The target is a secreted protein, and the binder was a minibinder of 91 residues. The site lay mainly on the target's β-strands, a surface rich in aromatic side chains with a few charged ones among them, and extended onto the neighbouring loops.

Target sequence: MPFRRLLTTALASTALALTSVGAVTVTATPAAAAPCGFYETSSDAYYNHCTSDGSRVVIHVRVALAPDYERCVGPGVTWLGSDEKIQGAHYVGRTC

Starting binder sequence: DDDDRNRLRLKGPGKASNDEDIDVEVDLNLKDPDRSRVRIKGDSPRFPKWRSFSNAAAEIMSDGTLRVRGKYENDRKFTVTFDKHGHVTLQ

Predicted starting complex, target first:
């Protein structure tokens, strides 16, 4: 009876719902790789300092169950720790 | 590990066009986009607490910036941009 009225039948219309409600669609260039700023994967947390001038910047790092800290990061992607430990990071507005 | 490449969560503080402070979370599931989510938190009736959106298009640009375009339930549109510092603007 899998039906809950699937029978519903429905089937024909279901595709419309998918187009209207929305999946988030994602388009990414693999060569670009990492988004700028703080991002995390299922296991790790990173900060990508996107710069055209080679600057180093201070970021504030939020940590689960431990004190937050600041660090100086150079261009490109810096690993911050596990995604379970690291809750976020942001540019504080000054170079280092 | 290949599974790490299927999930990306971006977080950033920023501002709406009316100068309201906001936070945005974008949780992308590249293997199953239906599980992706966009959440915006502000301090106004439009964004009183975390407000979730499942009808959005996220585009990660080659320079690493991110643009998210979505709709409210009443058909009004929004655009969120993460800049080169990961800071957010909502329009």

All the complexes were modelled, so the structures and binding outcomes described here are predictions, with nothing measured.

On the target, the strands contributed F38, Y39, E40, Y47, R62, Q87, A89, H90 and Y91, and the loops added A34 through G37, T41, S42 and C50. In the starting model, the binder's first strand, from L8 to P13, ran past target P35, F38, Y39, E40 and H90. Binder K84, H85 and H87 lay by target C50, Y47 and Y91, while other parts of the binder met target V24 through T27. Each design was made from the current lead, the best so far, and compared with it.

## Design 1: L28→F and G64→T

Against the target, the form carrying L28→F and G64→T was predicted to perform worse than the starting design. Binder L28, in the second strand, had rested against target V26, and the larger phenylalanine found no lasting partner. Threonine at 64, in the sixth strand, kept glycine's main-chain hydrogen bond to target C36. The binder moved, gaining contacts from L8 to target P35 and from L10 to Y39, but losing its hold on target V24 and T25. Either bulkier side chain could have been responsible, and neither was kept.

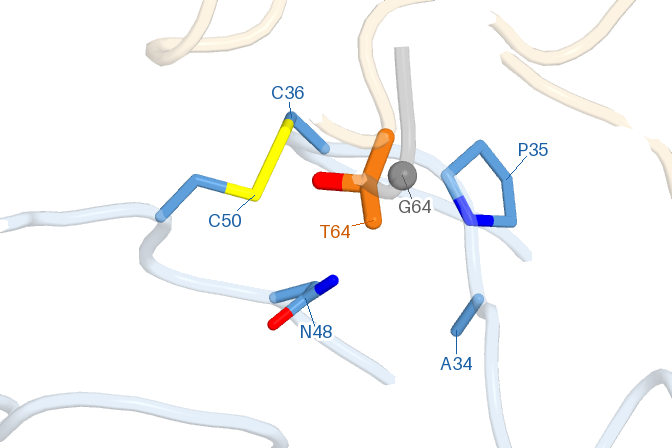
G64→T beside target A34, P35, C36, N48 and C50, with the old side chain gray, the new one orange and the target's residues blue. Throughout, dashed lines are the polar contacts of just the one model drawn; some don't hold up in repeat predictions, and the text doesn't count them.

## Design 2: H85→F

With H85→F, binding to the target rose, according to the model. Both residues at this loop position made a hydrogen bond from their backbone to target Y47, and both lay against target Y91. The contacts therefore did not distinguish them, though a less polar ring may have sat more comfortably beside the tyrosine. This design became the current lead.

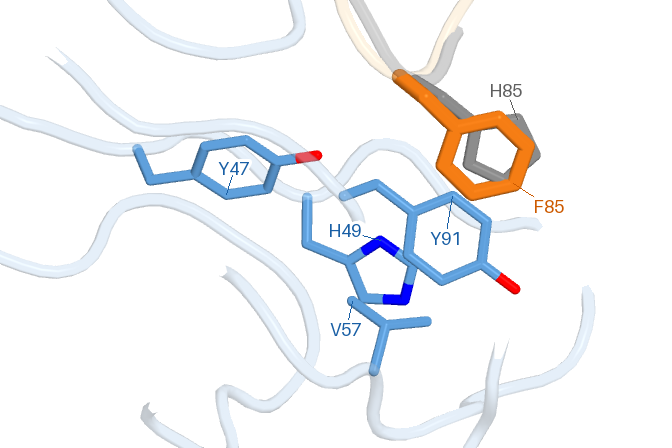
H85→F with target Y47, H49, V57 and Y91.

## Design 3: H87→E

For H87→E, the predicted effect on binding was neutral. Binder H87, in the eighth strand, had leaned on target Y91 and hydrogen-bonded to its backbone, whereas glutamate only grazed that residue. Giving up those interactions at no evident cost suggested that they contributed little. The lead kept its histidine.

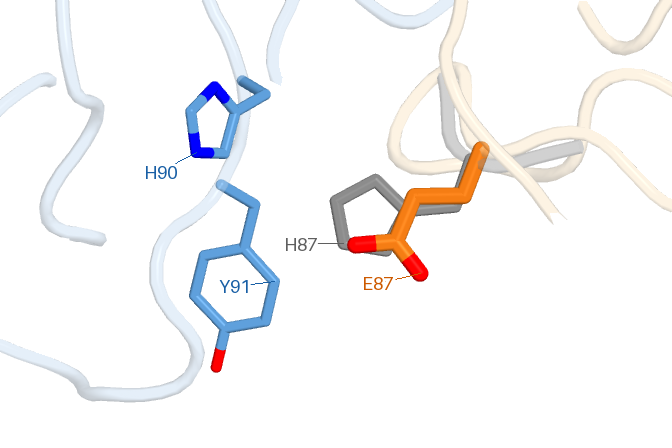
H87→E with target H90 and Y91.

## Design 4: N29→D

Where N29→D was made, the binder's predicted affinity climbed. Neither residue at this second-strand position had a persistent contact with the target. The binder settled differently, and D4 in its first helix lost contact with target T41 and S43 while also moving away from the like charge of target D44. Relief of that repulsion may have helped, but any such effect was indirect. The new lead carried D29 and F85.

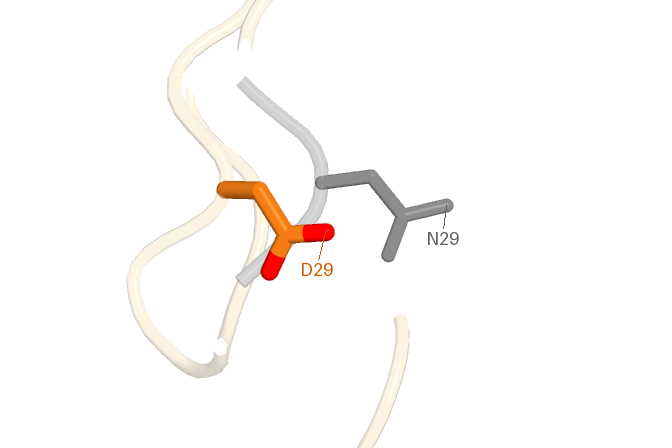
N29→D, with no target residue near enough to be drawn.

## Design 5: F85→H

Predicted binding after F85→H was worse than that of the current lead. The restored histidine kept the backbone bond to target Y47 and the contact with Y91, although the binder's placement changed. This agreed with design 2, again hinting that the less polar ring suited the spot better. F85 stayed in the lead.

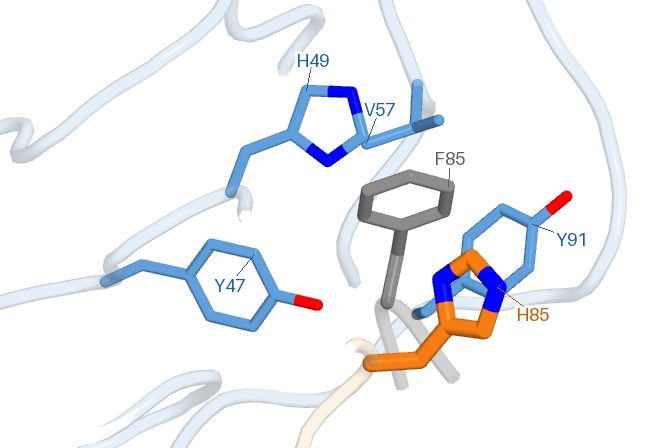
F85→H with target Y47, H49, V57 and Y91.

## Design 6: A57→S

The A57→S form fared worse against the target than the current lead in the prediction. Alanine, in the binder's fifth strand, had made no regular contact, while serine touched target T25 in a rearranged complex. Binder A58 gained main-chain hydrogen bonds to target T25 and T27, and binder R9 gained a salt bridge to E40. These additions did not explain the decline, and the change was dropped.

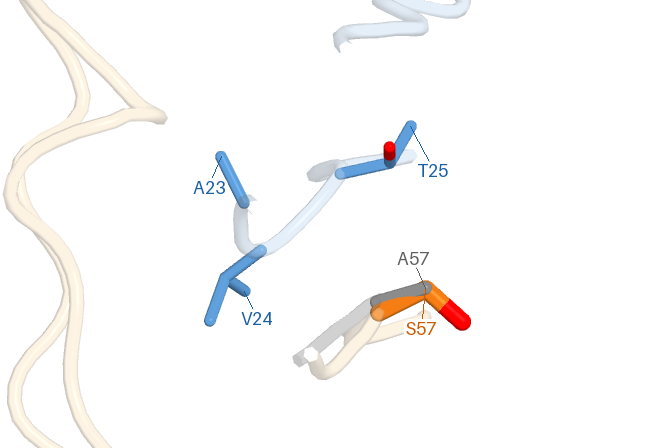
A57→S with target A23, V24 and T25, the old binder laid onto the new pose.

## Design 7: D83→V

With D83→V, modelled binding dropped sharply. Binder D83, in the seventh strand, had only brushed target C36, yet the valine variant could not be placed on the target with any confidence. So light a contact hardly accounted for the loss. Aspartates often stabilize adjoining turns, and this one may have shaped the loop carrying residues 84 and 85, a job valine could not do. D83 was retained.

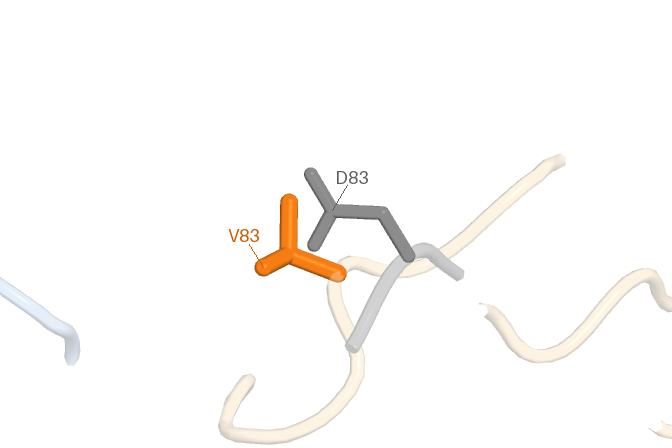
D83→V, the variant laid onto the earlier design's pose, with no target residue near enough to be drawn.

## Design 8: K11→F and D63→S

For K11→F with D63→S, the binding outlook was likely negative. Binder K11, in the first strand, had lain against target F38 and paired with its main chain, while forming a salt bridge to E40 and a hydrogen bond to the Q87 backbone. Phenylalanine touched F38 and E40 but kept none of the polar interactions. In the loop, serine at 63 skimmed target C36 and C50 just as aspartate had.

The binder shifted, bringing D4 to target T41 and S43 but loosening R9 against E40, P13 against H90 and F85 against Y47. Losing the lysine's charged tip seemed the likelier cause, though the two changes were not separated. Neither was carried forward.

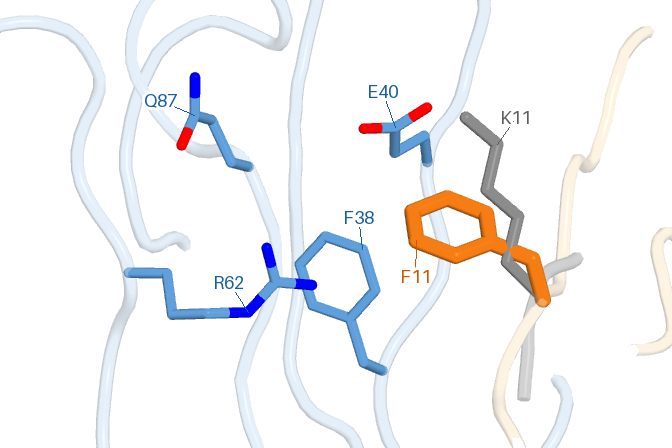
K11→F with target F38, E40, R62 and Q87, the old binder laid onto the new pose.

## Design 9: K84→E

With K84→E, the computed affinity was preserved. Both the lysine and the glutamate in this binder loop made only glancing contact with target C36, G37, N48 and C50. None of those is charged, which probably explained why reversing the charge mattered so little. The lead was unchanged.

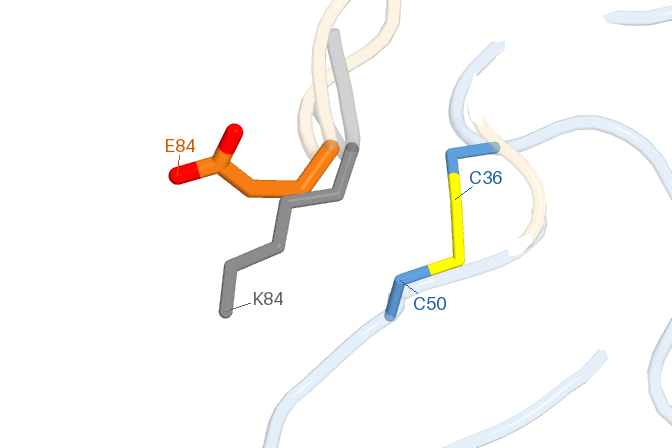
K84→E with target C36 and C50, the old binder laid onto the new pose.

## Design 10: F85→H and V88→A

After F85→H and V88→A together, predicted binding was better than that of the current lead. H85 met target Y47 and Y91 as phenylalanine had, and neither valine nor alanine at 88, in the eighth strand, engaged the target consistently. Binder K84, however, now settled against target C50.

Design 5 had made F85→H alone in the same lead and lost ground, so the gain pointed to V88→A. The smaller side chain may have let the adjoining loop seat itself better. This became the current lead, carrying D29 and A88, with histidine back at 85.

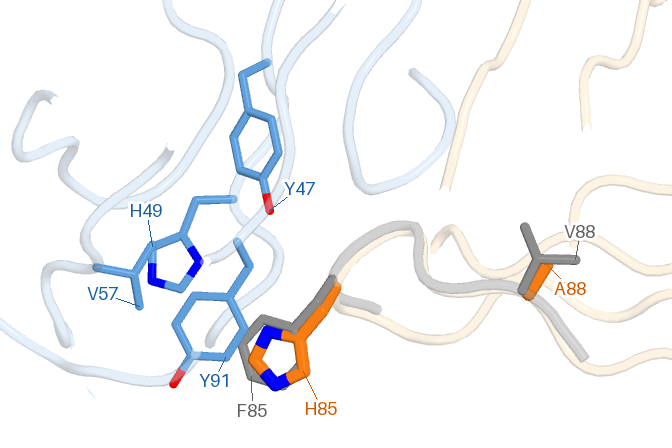
F85→H and V88→A, with target Y47, H49, V57 and Y91.

## Design 11: K49→T

Against the target, the K49→T form was predicted to perform on a par with the current lead. This binder loop position stayed clear of the target with either residue, so shortening the side chain and removing its charge apparently had little to disturb. The change was not adopted.

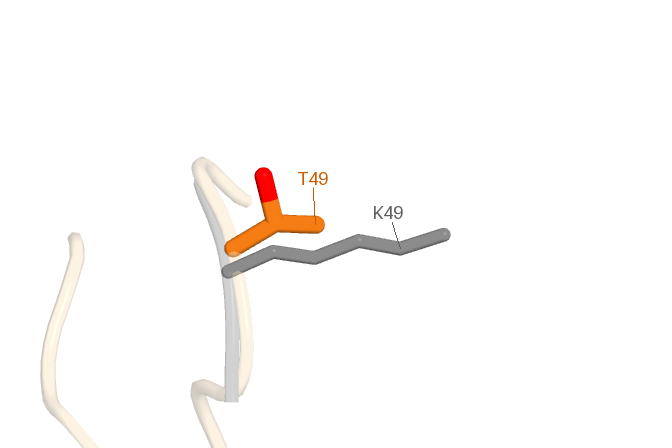
K49→T, with no target residue near enough to be drawn.

## Design 12: R9→W

On making R9→W, binding fell steeply in the model. Binder R9, in the first strand, had engaged target E40 through a main-chain hydrogen bond, side-chain packing and a salt bridge. Tryptophan preserved the hydrogen bond and the packing but could not pair with the charge. The binder also moved, and its D4 came away from target S42. A large neutral ring appeared to be a poor partner for the glutamate, and R9 stayed.

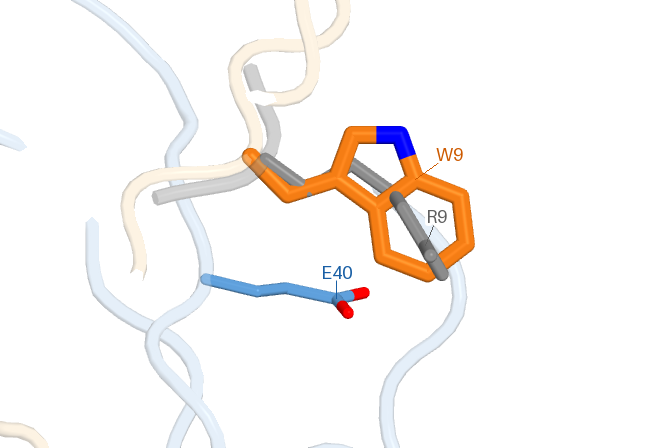
R9→W with target E40, the old binder laid onto the new pose.

## Design 13: K84→V

The expected effect of K84→V on binding was neutral. In this lead binder K84 rested on target C50, whereas the shorter valine only just reached C36 and C50. Together with design 9, this suggested a tolerant position, and made the K84 contact an unlikely sole explanation for the gain in design 10. Lysine remained in the lead.

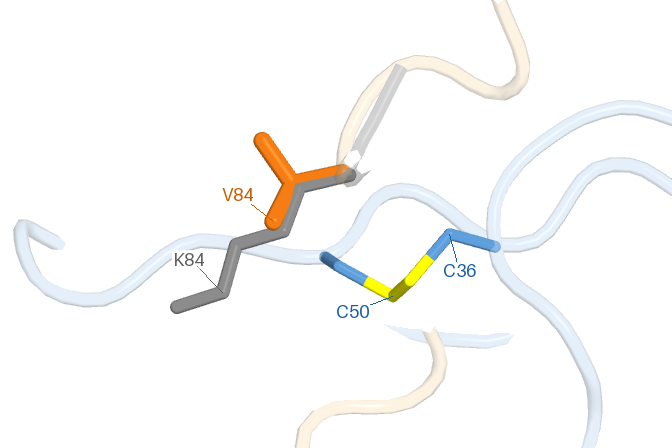
K84→V with target C36 and C50.

## Design 14: R9→I

Where R9→I was made, predicted affinity declined. Isoleucine, like tryptophan, kept the main-chain bond and packing with target E40 but lacked the salt bridge, and binder D4 again left target S42. The repositioned binder picked up contacts from L28, S36 and S54 to target V26, V24 and A23, respectively, which may have made the loss milder than with tryptophan. Two differently shaped hydrophobic residues had now fallen short, implicating the missing positive charge. The lead kept arginine.

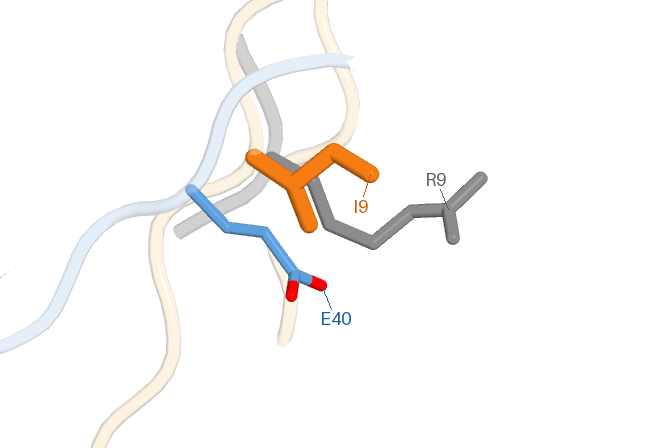
R9→I with target E40, the old binder laid onto the new pose.

## Design 15: A57→S and M61→R

Computed binding after A57→S and M61→R was weaker than that of the current lead. Both positions lay in the binder's fifth strand, and neither held a contact with the target before or after. The binder's position altered and its D4 gained a hydrogen bond to target S42, which left the decline unexplained. Both changes were set aside.

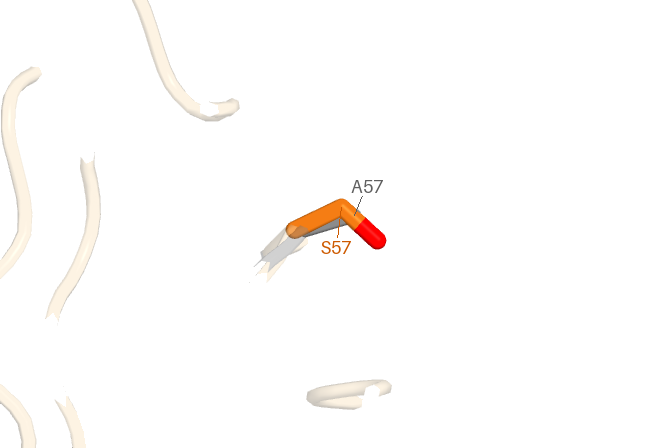
A57→S, the old binder laid onto the new pose, with no target residue near enough to be drawn.

## Design 16: R9→K and L10→K

The form with R9→K and L10→K was predicted to perform far worse than the current lead. Binder R9 had paired with target E40 and L10 had rested on target P35, but the variant gave no reliable placement from which to read new contacts. Lysine at 9 conserved the charge, though not arginine's reach or hydrogen-bonding geometry, while lysine at 10 put a charge where leucine had covered a nonpolar proline ring. Either or both could have undone the interface, and neither was kept.

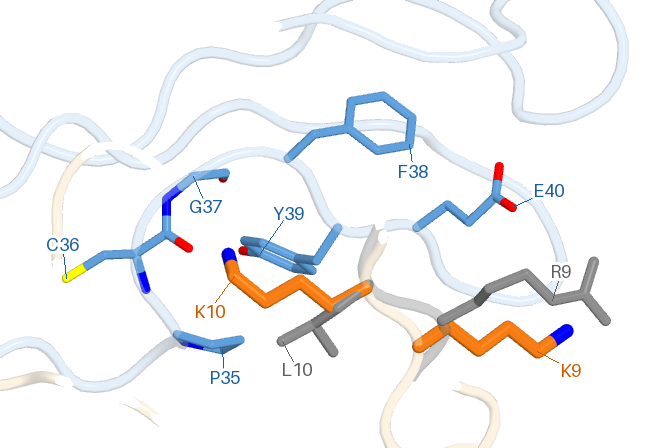
R9→K and L10→K with target P35, C36, G37, F38, Y39 and E40, the variant laid onto the earlier design's pose.

## Design 17: K49→T and A57→S

With K49→T and A57→S, binding held steady in the model. Neither position engaged the target with its old or new residue, although binder I60 gained a contact with target P35. Since K49→T alone had been neutral, serine at 57 seemed tolerated in this lead, unlike in design 6. The lead stayed as it was.

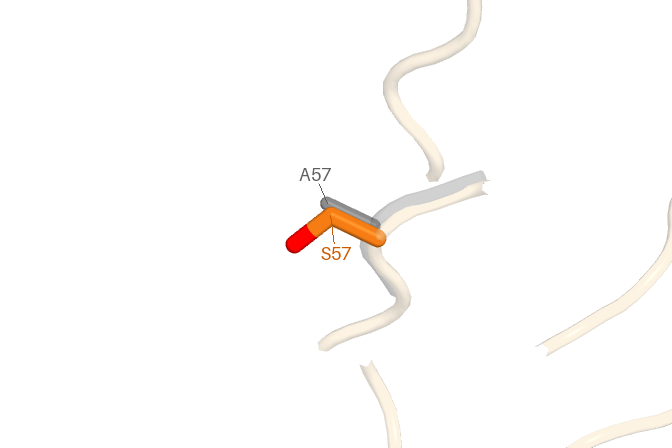
A57→S, with no target residue near enough to be drawn.

## Design 18: R5→K and A57→S

For R5→K with A57→S, the binding outlook was likely neutral. The conservative swap in the binder's first helix involved no lasting target contact, nor did position 57, and binder I60 again reached target P35. This further tolerance of serine suggested that the loss in design 15 owed more to M61→R, though that change was never made alone. The lead was retained.

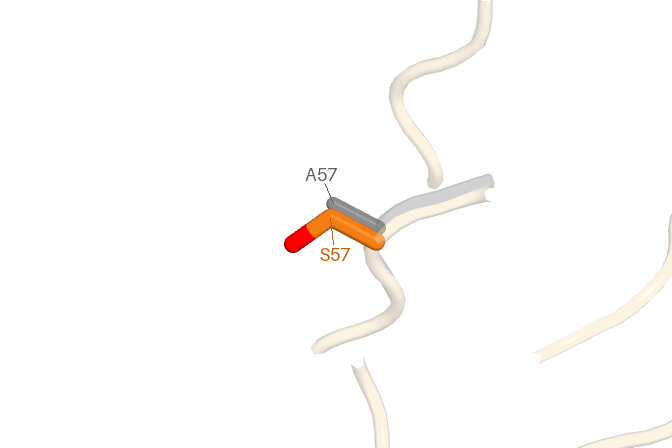
A57→S, with no target residue near enough to be drawn.

## What the target wants

The best design overall was design 10, which differed from the start only by N29→D and V88→A. It was predicted to bind far better than the starting design, and its interface was modelled with confidence.

Final binder sequence: DDDDRNRLRLKGPGKASNDEDIDVEVDLDLKDPDRSRVRIKGDSPRFPKWRSFSNAAAEIMSDGTLRVRGKYENDRKFTVTFDKHGHATLQ

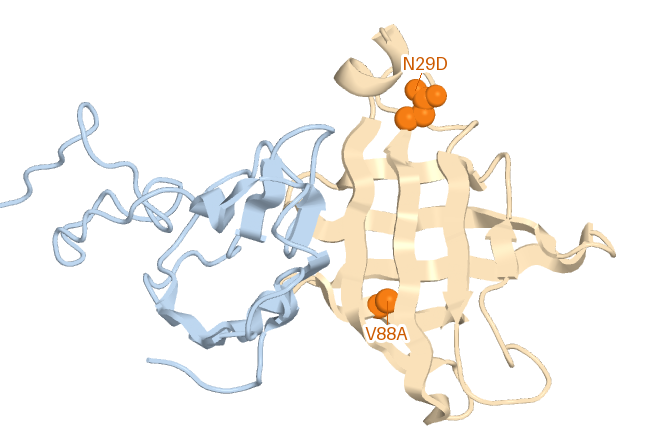
The whole final complex, with the target pale blue, the binder pale orange and the side chains that differ from the start as orange spheres.

The predictions favored a binder whose first strand paired with the main chain of target F38 and E40 and offered long, positively charged side chains to E40. Arginine at 9 had the clearest support, and lysine at 11, which also reached the backbone of target Q87, had support from a paired change. Nonpolar residues completed this stretch, with L8 and L10 over target P35, L8 against Y39 and P13 against H90. Binder G64 added a main-chain bond to target C36.

Beside target Y47 and Y91, the models accepted a ring at binder position 85. Phenylalanine was preferred to histidine while V88 was present, but was never tried with A88. Positions 84 and 87 touched the target yet tolerated the replacements tried. The gains that lasted came from aspartate at 29 and a small residue at 88, neither in steady contact with the target.

The predictions argued against hydrophobic replacements for R9, valine in place of D83, and lysines at 9 and 10 together. They also gave no reason to pursue target A23 through T27, since designs that gained contacts there fared worse and the final binder did without them.